The target is a DUF7768 domain-containing protein from Bacillota.

Target sequence: MKKAYICSPYRAESEKEMKRNLEYARELTRKALEDGMAPVTPHLYMTQCLNEEDPWEREIGLKAGLELLKGCDFLMVGIRYGISEGMNKEIVAAEVVGLDVVNADKLHYKLKDEKLRGSV

Starting nanobody, numbered sequentially along the chain: EVQLVESGGGLVQPGGSLRLSCAASGYTSSFFTMGWYRQAPGKGREFVAAIARNDTTAYADSVKGRFTISRDNSKNTVYLQMNSLRAEDTAVYYCAARDLDRPPKIYWGQGTQVTVSS

Here is the predicted structure of the unmutated complex.
């Protein structure tokens, strides 16, 4: 089973935007699961344990996420809401370790067709 | 049709400097990342440096502090400034660019030879 690091925005100015970003991360995580991958989505849980407004705690979370990224096979990038500073760091880190990088928003997952997935 | 053309390679003494350039043509939007790789004889291709669309950079440990990746305002040309060159930097240097089309593609240049010798 391949491991997919989920790269999407988290930090936002408003609670509404933060909820939007979390829902998007959940959507991408679900897509990886449907594709038979093991998703790694630190910003779904580390942000519940760390204060993102504290620069030191944000640095801890970012460093931990980069370590998890090194253990993955793919970087799955969701750009629907733009590419944040943290996402760009993850993207270049993926290049350093040689991960395959895929655009989740343009990924037509076709096990022959989304409607045909149940028939195979 | 995307083409990447490297230039700036050559023969240089240890401790010397070279600046590589990579010009992209046939491209209608910004690449997601651009970067440099190198391959010495009998070895695999190795990562050197990368630059993201917001100019975030990353380097291989072996070149940190000696090499600098940058690009022009048009985002179509990427540079690698190589300082304090060593014999182990001898390789063919390849420019690479990644788009996030479908399927995702990596484009490779033809390579430019860098030789560091006394």

All structures and binding effects here are computed estimates that only experiments could confirm.

What does Thr56→Val do in the binder's CDR2? The starting nanobody has no reliable placement on the target, so Thr56 has no known partners. The variant ranks lower and is dropped. Its placement is just as uncertain, so contacts cannot explain the cost of trading a hydroxyl for a methyl group.

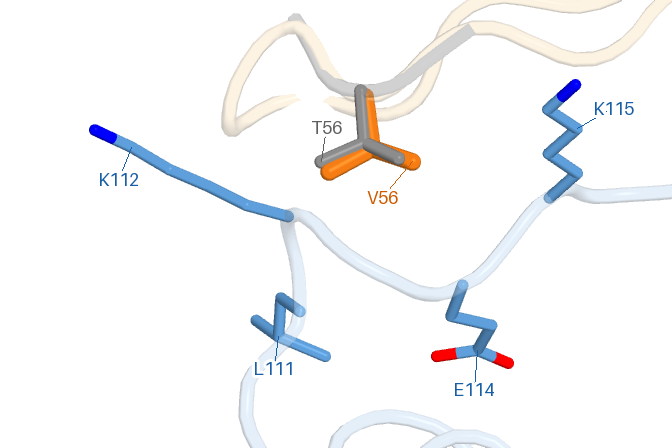
Thr56→Val near target Leu111, Lys112, Glu114 and Lys115, with the old binder laid onto the new pose, the old side chain gray, the new one orange and target residues blue. The close-ups each come from a single predicted structure, whose polar contacts are dashed; some don't hold up in repeat predictions, and the text doesn't count them.

How does Pro104→Gly in CDR3 fare? The proline likewise has no contacts that can be trusted. This variant is a better predicted binder and becomes the parent sequence for the next mutation. The model now settles on a binding position, in which Gly104 only grazes target Val101. The gain probably comes from the backbone, since replacing rigid proline with flexible glycine lets a loop take new shapes.

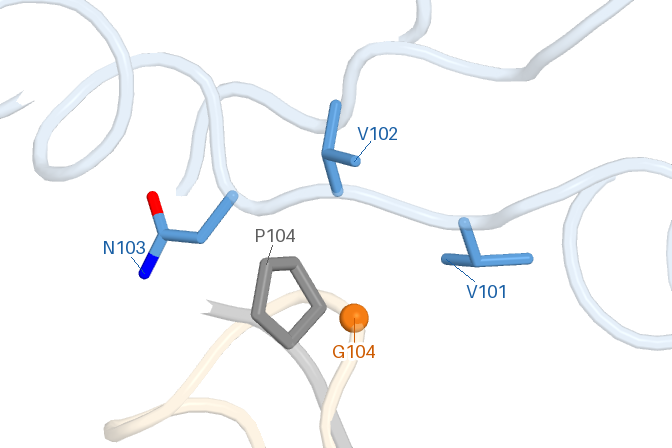
Pro104→Gly with target Val101, Val102 and Asn103.

What follows from Leu100→Ile, also in CDR3? Leu100 rests against target Ile79, and its backbone hydrogen-bonds to target Asn103. Predicted binding is essentially unchanged, so leucine stays. Isoleucine keeps both interactions and also reaches target Ile83, suggesting that either hydrophobic shape suits this spot.

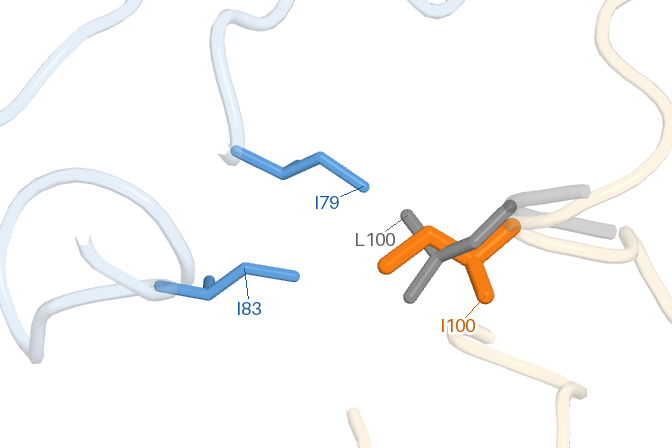
Leu100→Ile with target Ile79 and Ile83.

What happens with Thr33→Val in CDR1? Thr33 lies against target Glu95 and forms a hydrogen bond with it. The mutation is expected to enhance affinity and is carried forward. Val33 gives up that bond but stays against Glu95 and adds contact with target Ile91, while binder Asn54 gains a hydrogen bond to target Asn88. A nonpolar side chain of similar size seems to suit the neighboring isoleucine well enough to outweigh the lost bond.

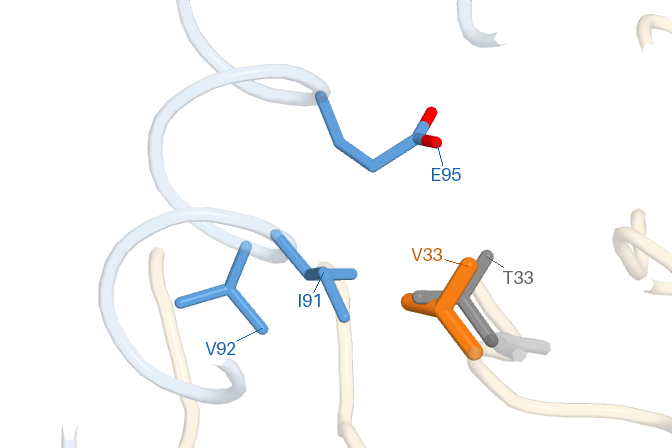
Thr33→Val with target Ile91, Val92 and Glu95.

Where does Pro103→Asn in CDR3 lead? The binder's proline sits against target Val102 and Asn103. Predicted binding is much stronger, and this variant takes over as the parent sequence. The new asparagine retains the Val102 contact and hydrogen-bonds to the backbone of target Asn103, and the backbone of binder Asp101 gains a hydrogen bond to target Lys106. Proline cannot donate hydrogen bonds, whereas asparagine can, which likely helps the loop fasten to this target strand.

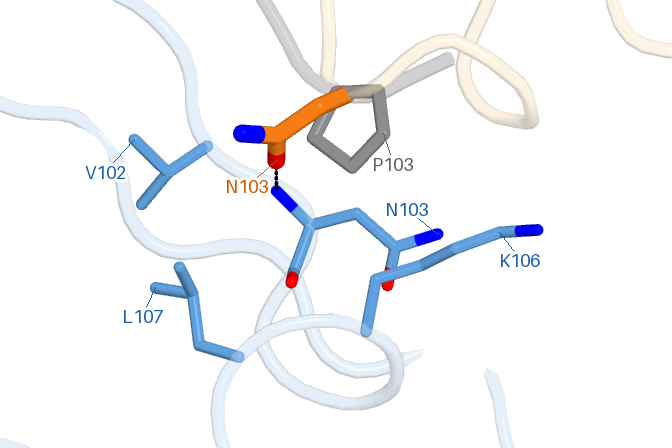
Pro103→Asn with target Val102, Asn103, Lys106 and Leu107.

How does the design respond to Arg98→Gln? This CDR3 arginine lies along target Glu95 and Val101 and makes a salt bridge with the glutamate. The mutation is predicted to diminish binding sharply and is not kept. Gln98 touches Val101 but no longer engages Glu95. Being shorter and neutral, it cannot replace the charge pairing, which is the probable cause.

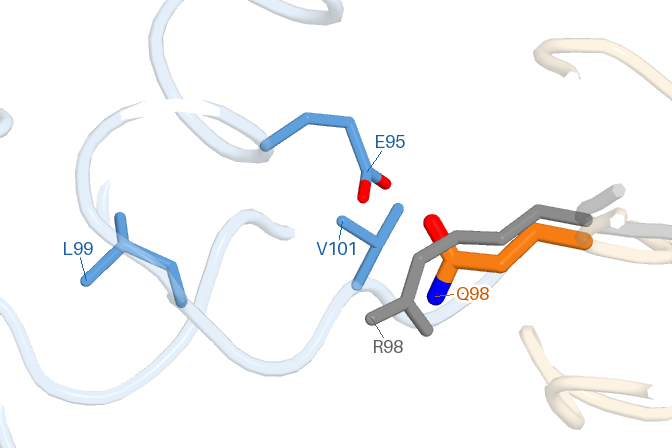
Arg98→Gln with target Glu95, Leu99 and Val101.

What is the effect of Asn103→Tyr in the binder? The asparagine contacts target Val102 and bonds to the backbone of target Asn103. The variant is a poorer predicted binder, so asparagine remains. Tyr103 lies against target Leu107 and Lys110 instead, and the bond from binder Asp101 to target Lys106 disappears. The ring finds new surface, but apparently not enough to repay the lost hydrogen bonds.

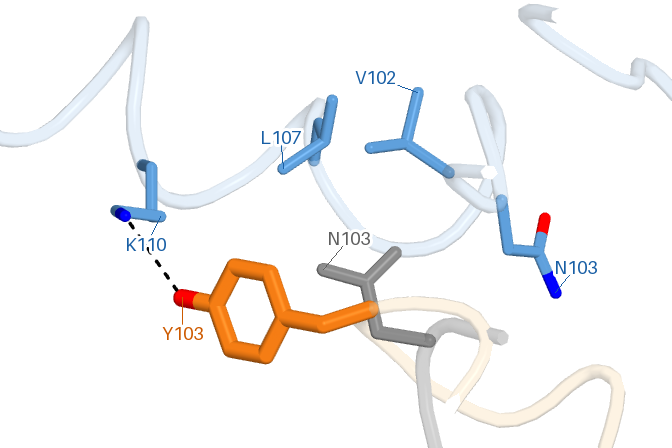
Asn103→Tyr with target Val102, Asn103, Leu107 and Lys110.

What does Leu100→Ile do now that the parent sequence carries Val33 and Asn103? Here the leucine touches target Ile79 and Asn103, with its backbone still bonded to the latter. The variant ranks about level, and leucine is again retained. Ile100 preserves these interactions and extends to target Val77. As before, an added hydrophobic contact brings no clear predicted gain, perhaps because leucine already covers the patch adequately.

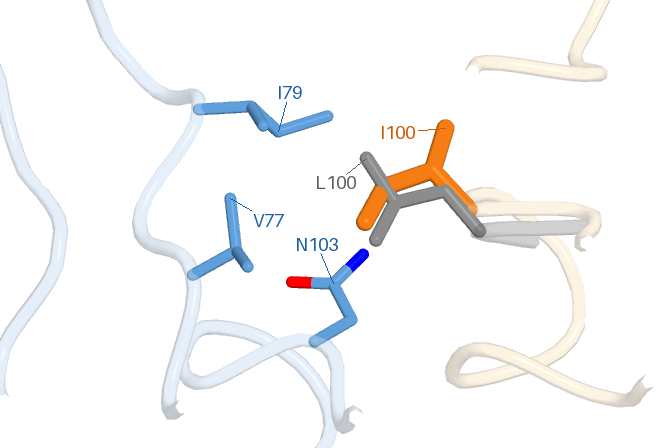
Leu100→Ile with target Val77, Ile79 and Asn103.

And Arg98→Gly? The binder's arginine supplies the salt bridge to target Glu95 and contact with target Val101. Predicted binding is far weaker, and the parent sequence stands. With no side chain here, the nanobody can no longer be placed reliably. Glycine may also loosen the loop, but the result with glutamine points to a shared cause, the loss of a long, positive partner for Glu95.

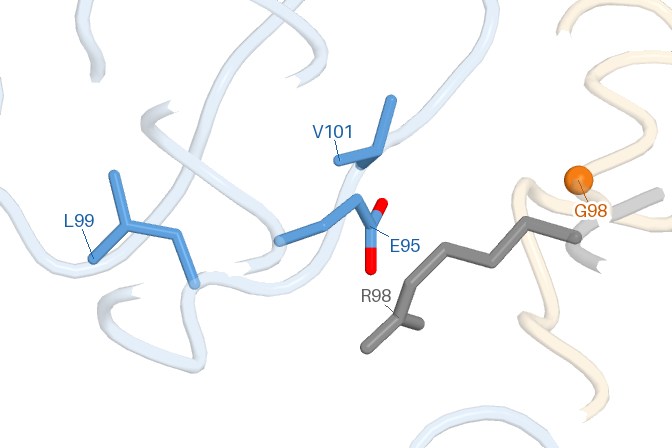
Arg98→Gly with target Glu95, Leu99 and Val101.

What comes of Ala50→His in CDR2? Ala50 sets its methyl group against Val92 and Glu95 on a target helix. This mutation is expected to reduce affinity greatly and is discarded. The model finds no dependable arrangement for the complex. Most likely, a space that fits alanine cannot take an imidazole ring without pushing the helix away.

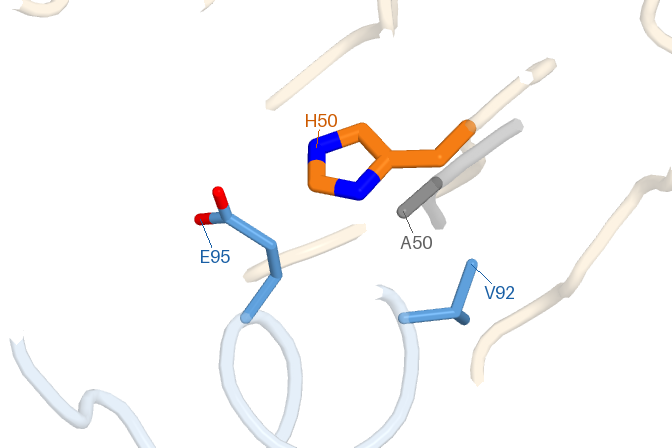
Ala50→His with target Val92 and Glu95.

How does Thr57→Val compare with the parent sequence? This CDR2 threonine makes only glancing contact with target Val92. Predicted binding hardly moves, and the mutation is not adopted. Val57 is equally peripheral, although binder Asn103 loses its contact with target Val102. The hydroxyl at this position appears to contribute little to the interface.

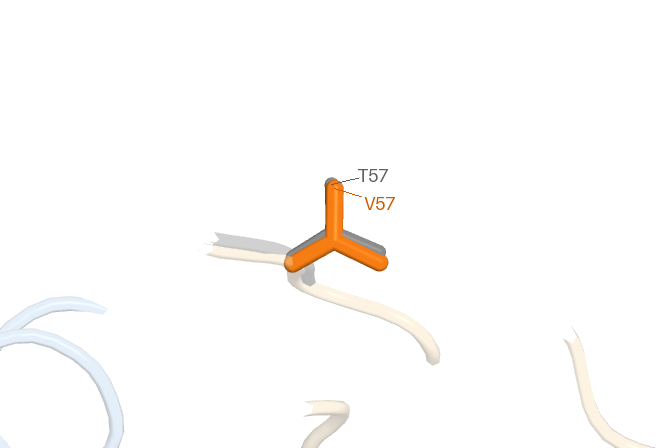
Thr57→Val, with no target residue close enough to be drawn.

What about Ala58→Pro, next along CDR2? Ala58 nestles against target Val92. The variant ranks much lower, so alanine stays. No trustworthy placement remains from which to read contacts. Proline restricts the backbone and removes its amide hydrogen, so it may distort the stretch of the nanobody that faces the helix.

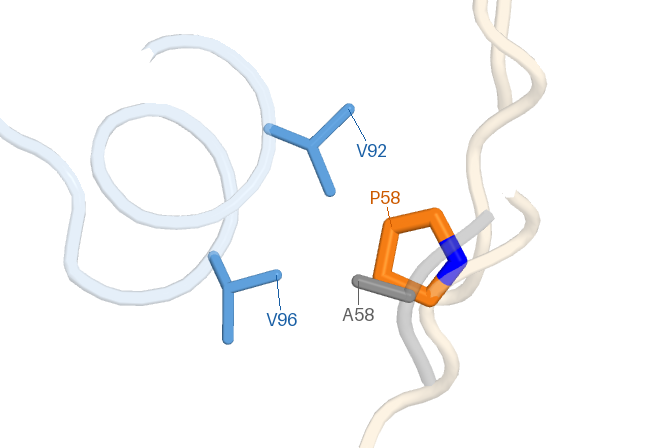
Ala58→Pro with target Val92 and Val96.

What does Ala52→Leu bring to CDR2? The alanine sits against target Asn88. The result is a far poorer predicted binder, which is set aside. Leu52 touches both Asn88 and Val92, but contacts shift across the interface. Binder Phe32 trades target Val101 for Ile83, binder Leu100 reaches target Val77, and the backbone of binder Asp101 gains a bond to target Asn103. Meanwhile, binder Val33 leaves target Ile91, and framework Tyr37 loses its hydrogen bond to target Glu95. The larger side chain seems to lever the nanobody out of its seat, at a cost the new contacts do not cover.

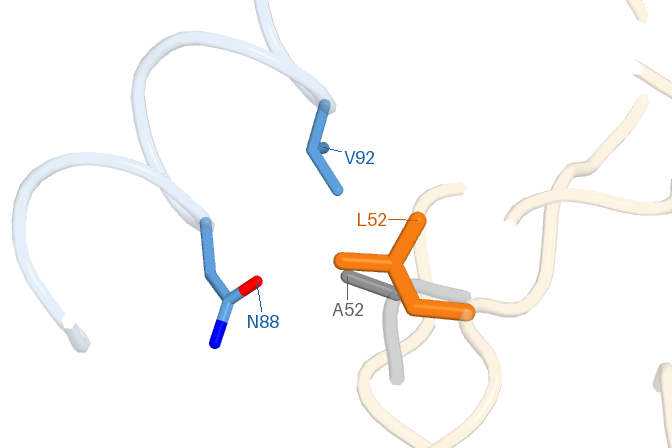
Ala52→Leu with target Asn88 and Val92.

How does Arg53→His turn out? Arg53, in CDR2, only brushes target Asn88. Predicted binding is weaker, and arginine is kept. His53 is just as marginal, yet binder Phe32 loses target Ile91 and Val101, and binder Leu100 loses target Ile79. The effect looks indirect, possibly through the way position 53 supports the neighboring loops.

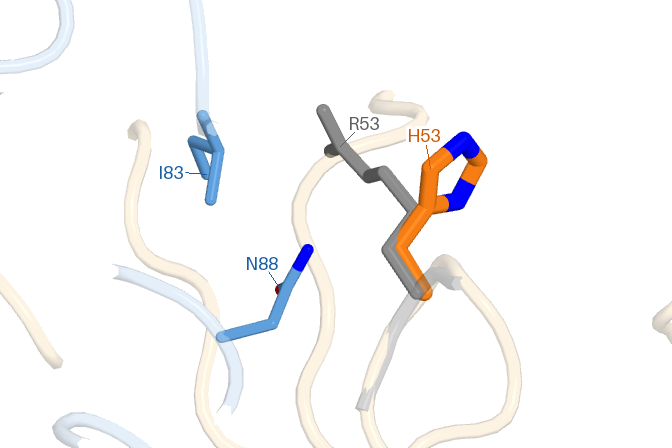
Arg53→His with target Ile83 and Asn88.

What results from Ile51→Leu? This CDR2 isoleucine has only slight contact with target Val92. The mutation is predicted to diminish binding and is left behind. Leu51 is no more involved. Elsewhere, binder Arg98 gains a hydrogen bond to the backbone of target Leu99, while binder Asp101 loses its bond to target Lys106. These changes do not clearly explain the outcome, though position 51 usually points into a nanobody's core, where altered branching could shift the binding surface.

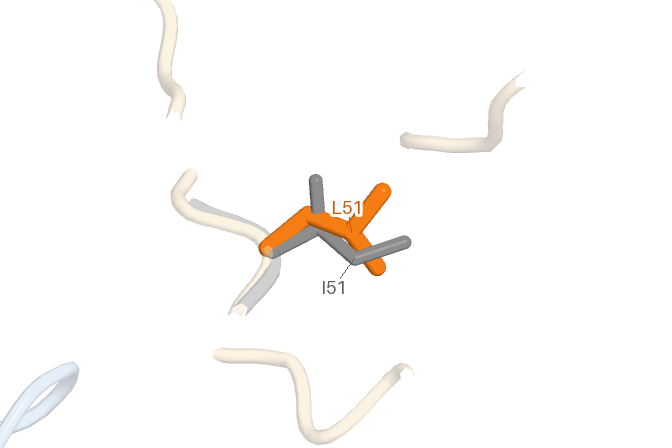
Ile51→Leu, with no target residue close enough to be drawn.

How does the binder fare with Asn103→Trp? Its asparagine touches target Val102 and hydrogen-bonds to the backbone of target Asn103. The variant ranks below the parent sequence and is not taken further. Trp103 lies against target Lys106 and Leu107 instead, and binder Ala50 and Arg98 lose close packing with target Glu95. Like tyrosine, the bulky ring appears unable to reproduce asparagine's fit against the strand.

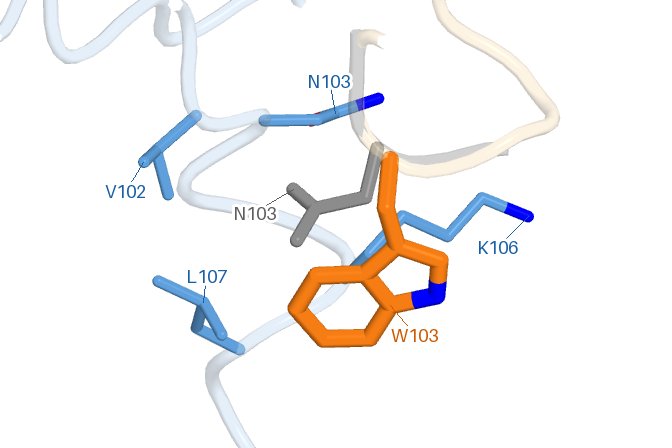
Asn103→Trp with target Val102, Asn103, Lys106 and Leu107.

What about Asn103→Ile at the same binder position? Again, the residue being replaced has the Val102 contact and the bond to the target's backbone. Isoleucine is expected to reduce affinity by a large margin, so asparagine stays. Ile103 touches target Val102 and Lys106, but its side chain cannot hydrogen-bond. Binder Asp101 also loses its bond to Lys106, and binder Leu100 its packing against target Asn103. Proline, tyrosine, tryptophan and isoleucine all lack asparagine's bond to the strand, which suggests that it matters more here than nonpolar contact.

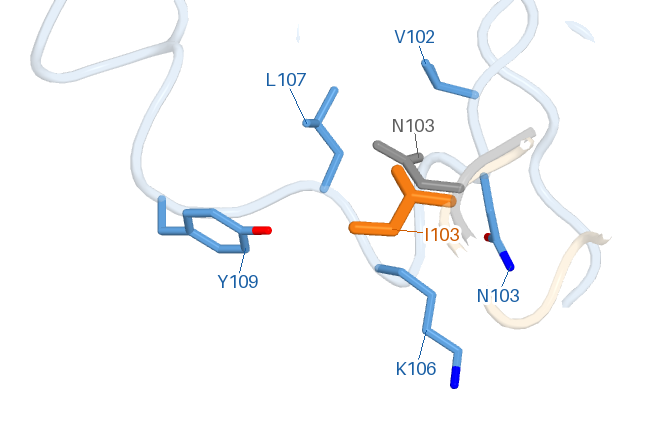
Asn103→Ile with target Val102, Asn103, Lys106, Leu107 and Tyr109.

What does Thr56→Ala do in CDR2? In the parent sequence, Thr56 lies against target Asn88 and Lys89. Predicted binding is much weaker, and threonine is retained. Ala56 reaches Asn88 but not Lys89, and binder Asn103 slips away from target Val102. Lost bulk may contribute, but similarly sized valine also ranks lower in the starting nanobody, where the placement is uncertain. Both replacements lack the hydroxyl, so threonine's polarity may suit these polar neighbors, even though no hydrogen bond is seen.

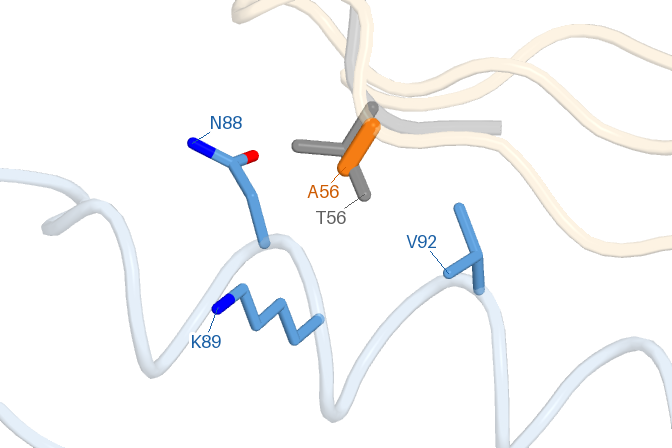
Thr56→Ala with target Asn88, Lys89 and Val92.

The best design overall carries Thr33→Val + Pro103→Asn + Pro104→Gly. It is a far better predicted binder than the starting nanobody, and its interface is modelled with confidence.

Final sequence: EVQLVESGGGLVQPGGSLRLSCAASGYTSSFFVMGWYRQAPGKGREFVAAIARNDTTAYADSVKGRFTISRDNSKNTVYLQMNSLRAEDTAVYYCAARDLDRNGKIYWGQGTQVTVSS

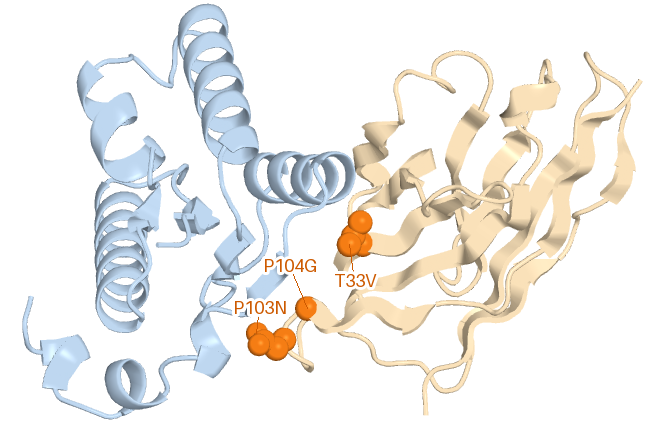
The whole final complex, with the target pale blue, the binder pale orange and the side chains that differ from the start as orange spheres.

Against this target, the predictions favor a binder that fits closely over the helix running through Asn88 to Val96 and reaches the adjacent strand from Val101 to Asn103. Target Glu95 is central, taking a salt bridge from binder Arg98 and a hydrogen bond from Tyr37, so position 98 calls for a long, positive side chain. Nonpolar binder residues cover the surface nearby: Val33 at target Ile91, Phe32 at Ile91 and Val101, and Phe47 at Glu95 and Val96. The roles of Phe32, Tyr37 and Phe47 rest on modelled contacts alone.

In CDR2, the predictions favor small alanines at 50, 52 and 58 against the helix, with Thr56 beside target Asn88 and Lys89 and Asn54 bonding to Asn88. In CDR3, they favor leucine or isoleucine at 100 against target Ile79, asparagine at 103 to bond to the target's backbone, and glycine over proline at 104. The backbones of binder Leu100 and Asp101 add bonds to target Asn103 and Lys106.

The changes to avoid, by these predictions, are loss of the charge at 98, bulk at 50 or 52, proline at 58, loss of threonine at 56, and aromatic or nonpolar residues at 103. Ile51 and Arg53 are best kept despite their scant contact with the target, while position 57 tolerates either threonine or valine.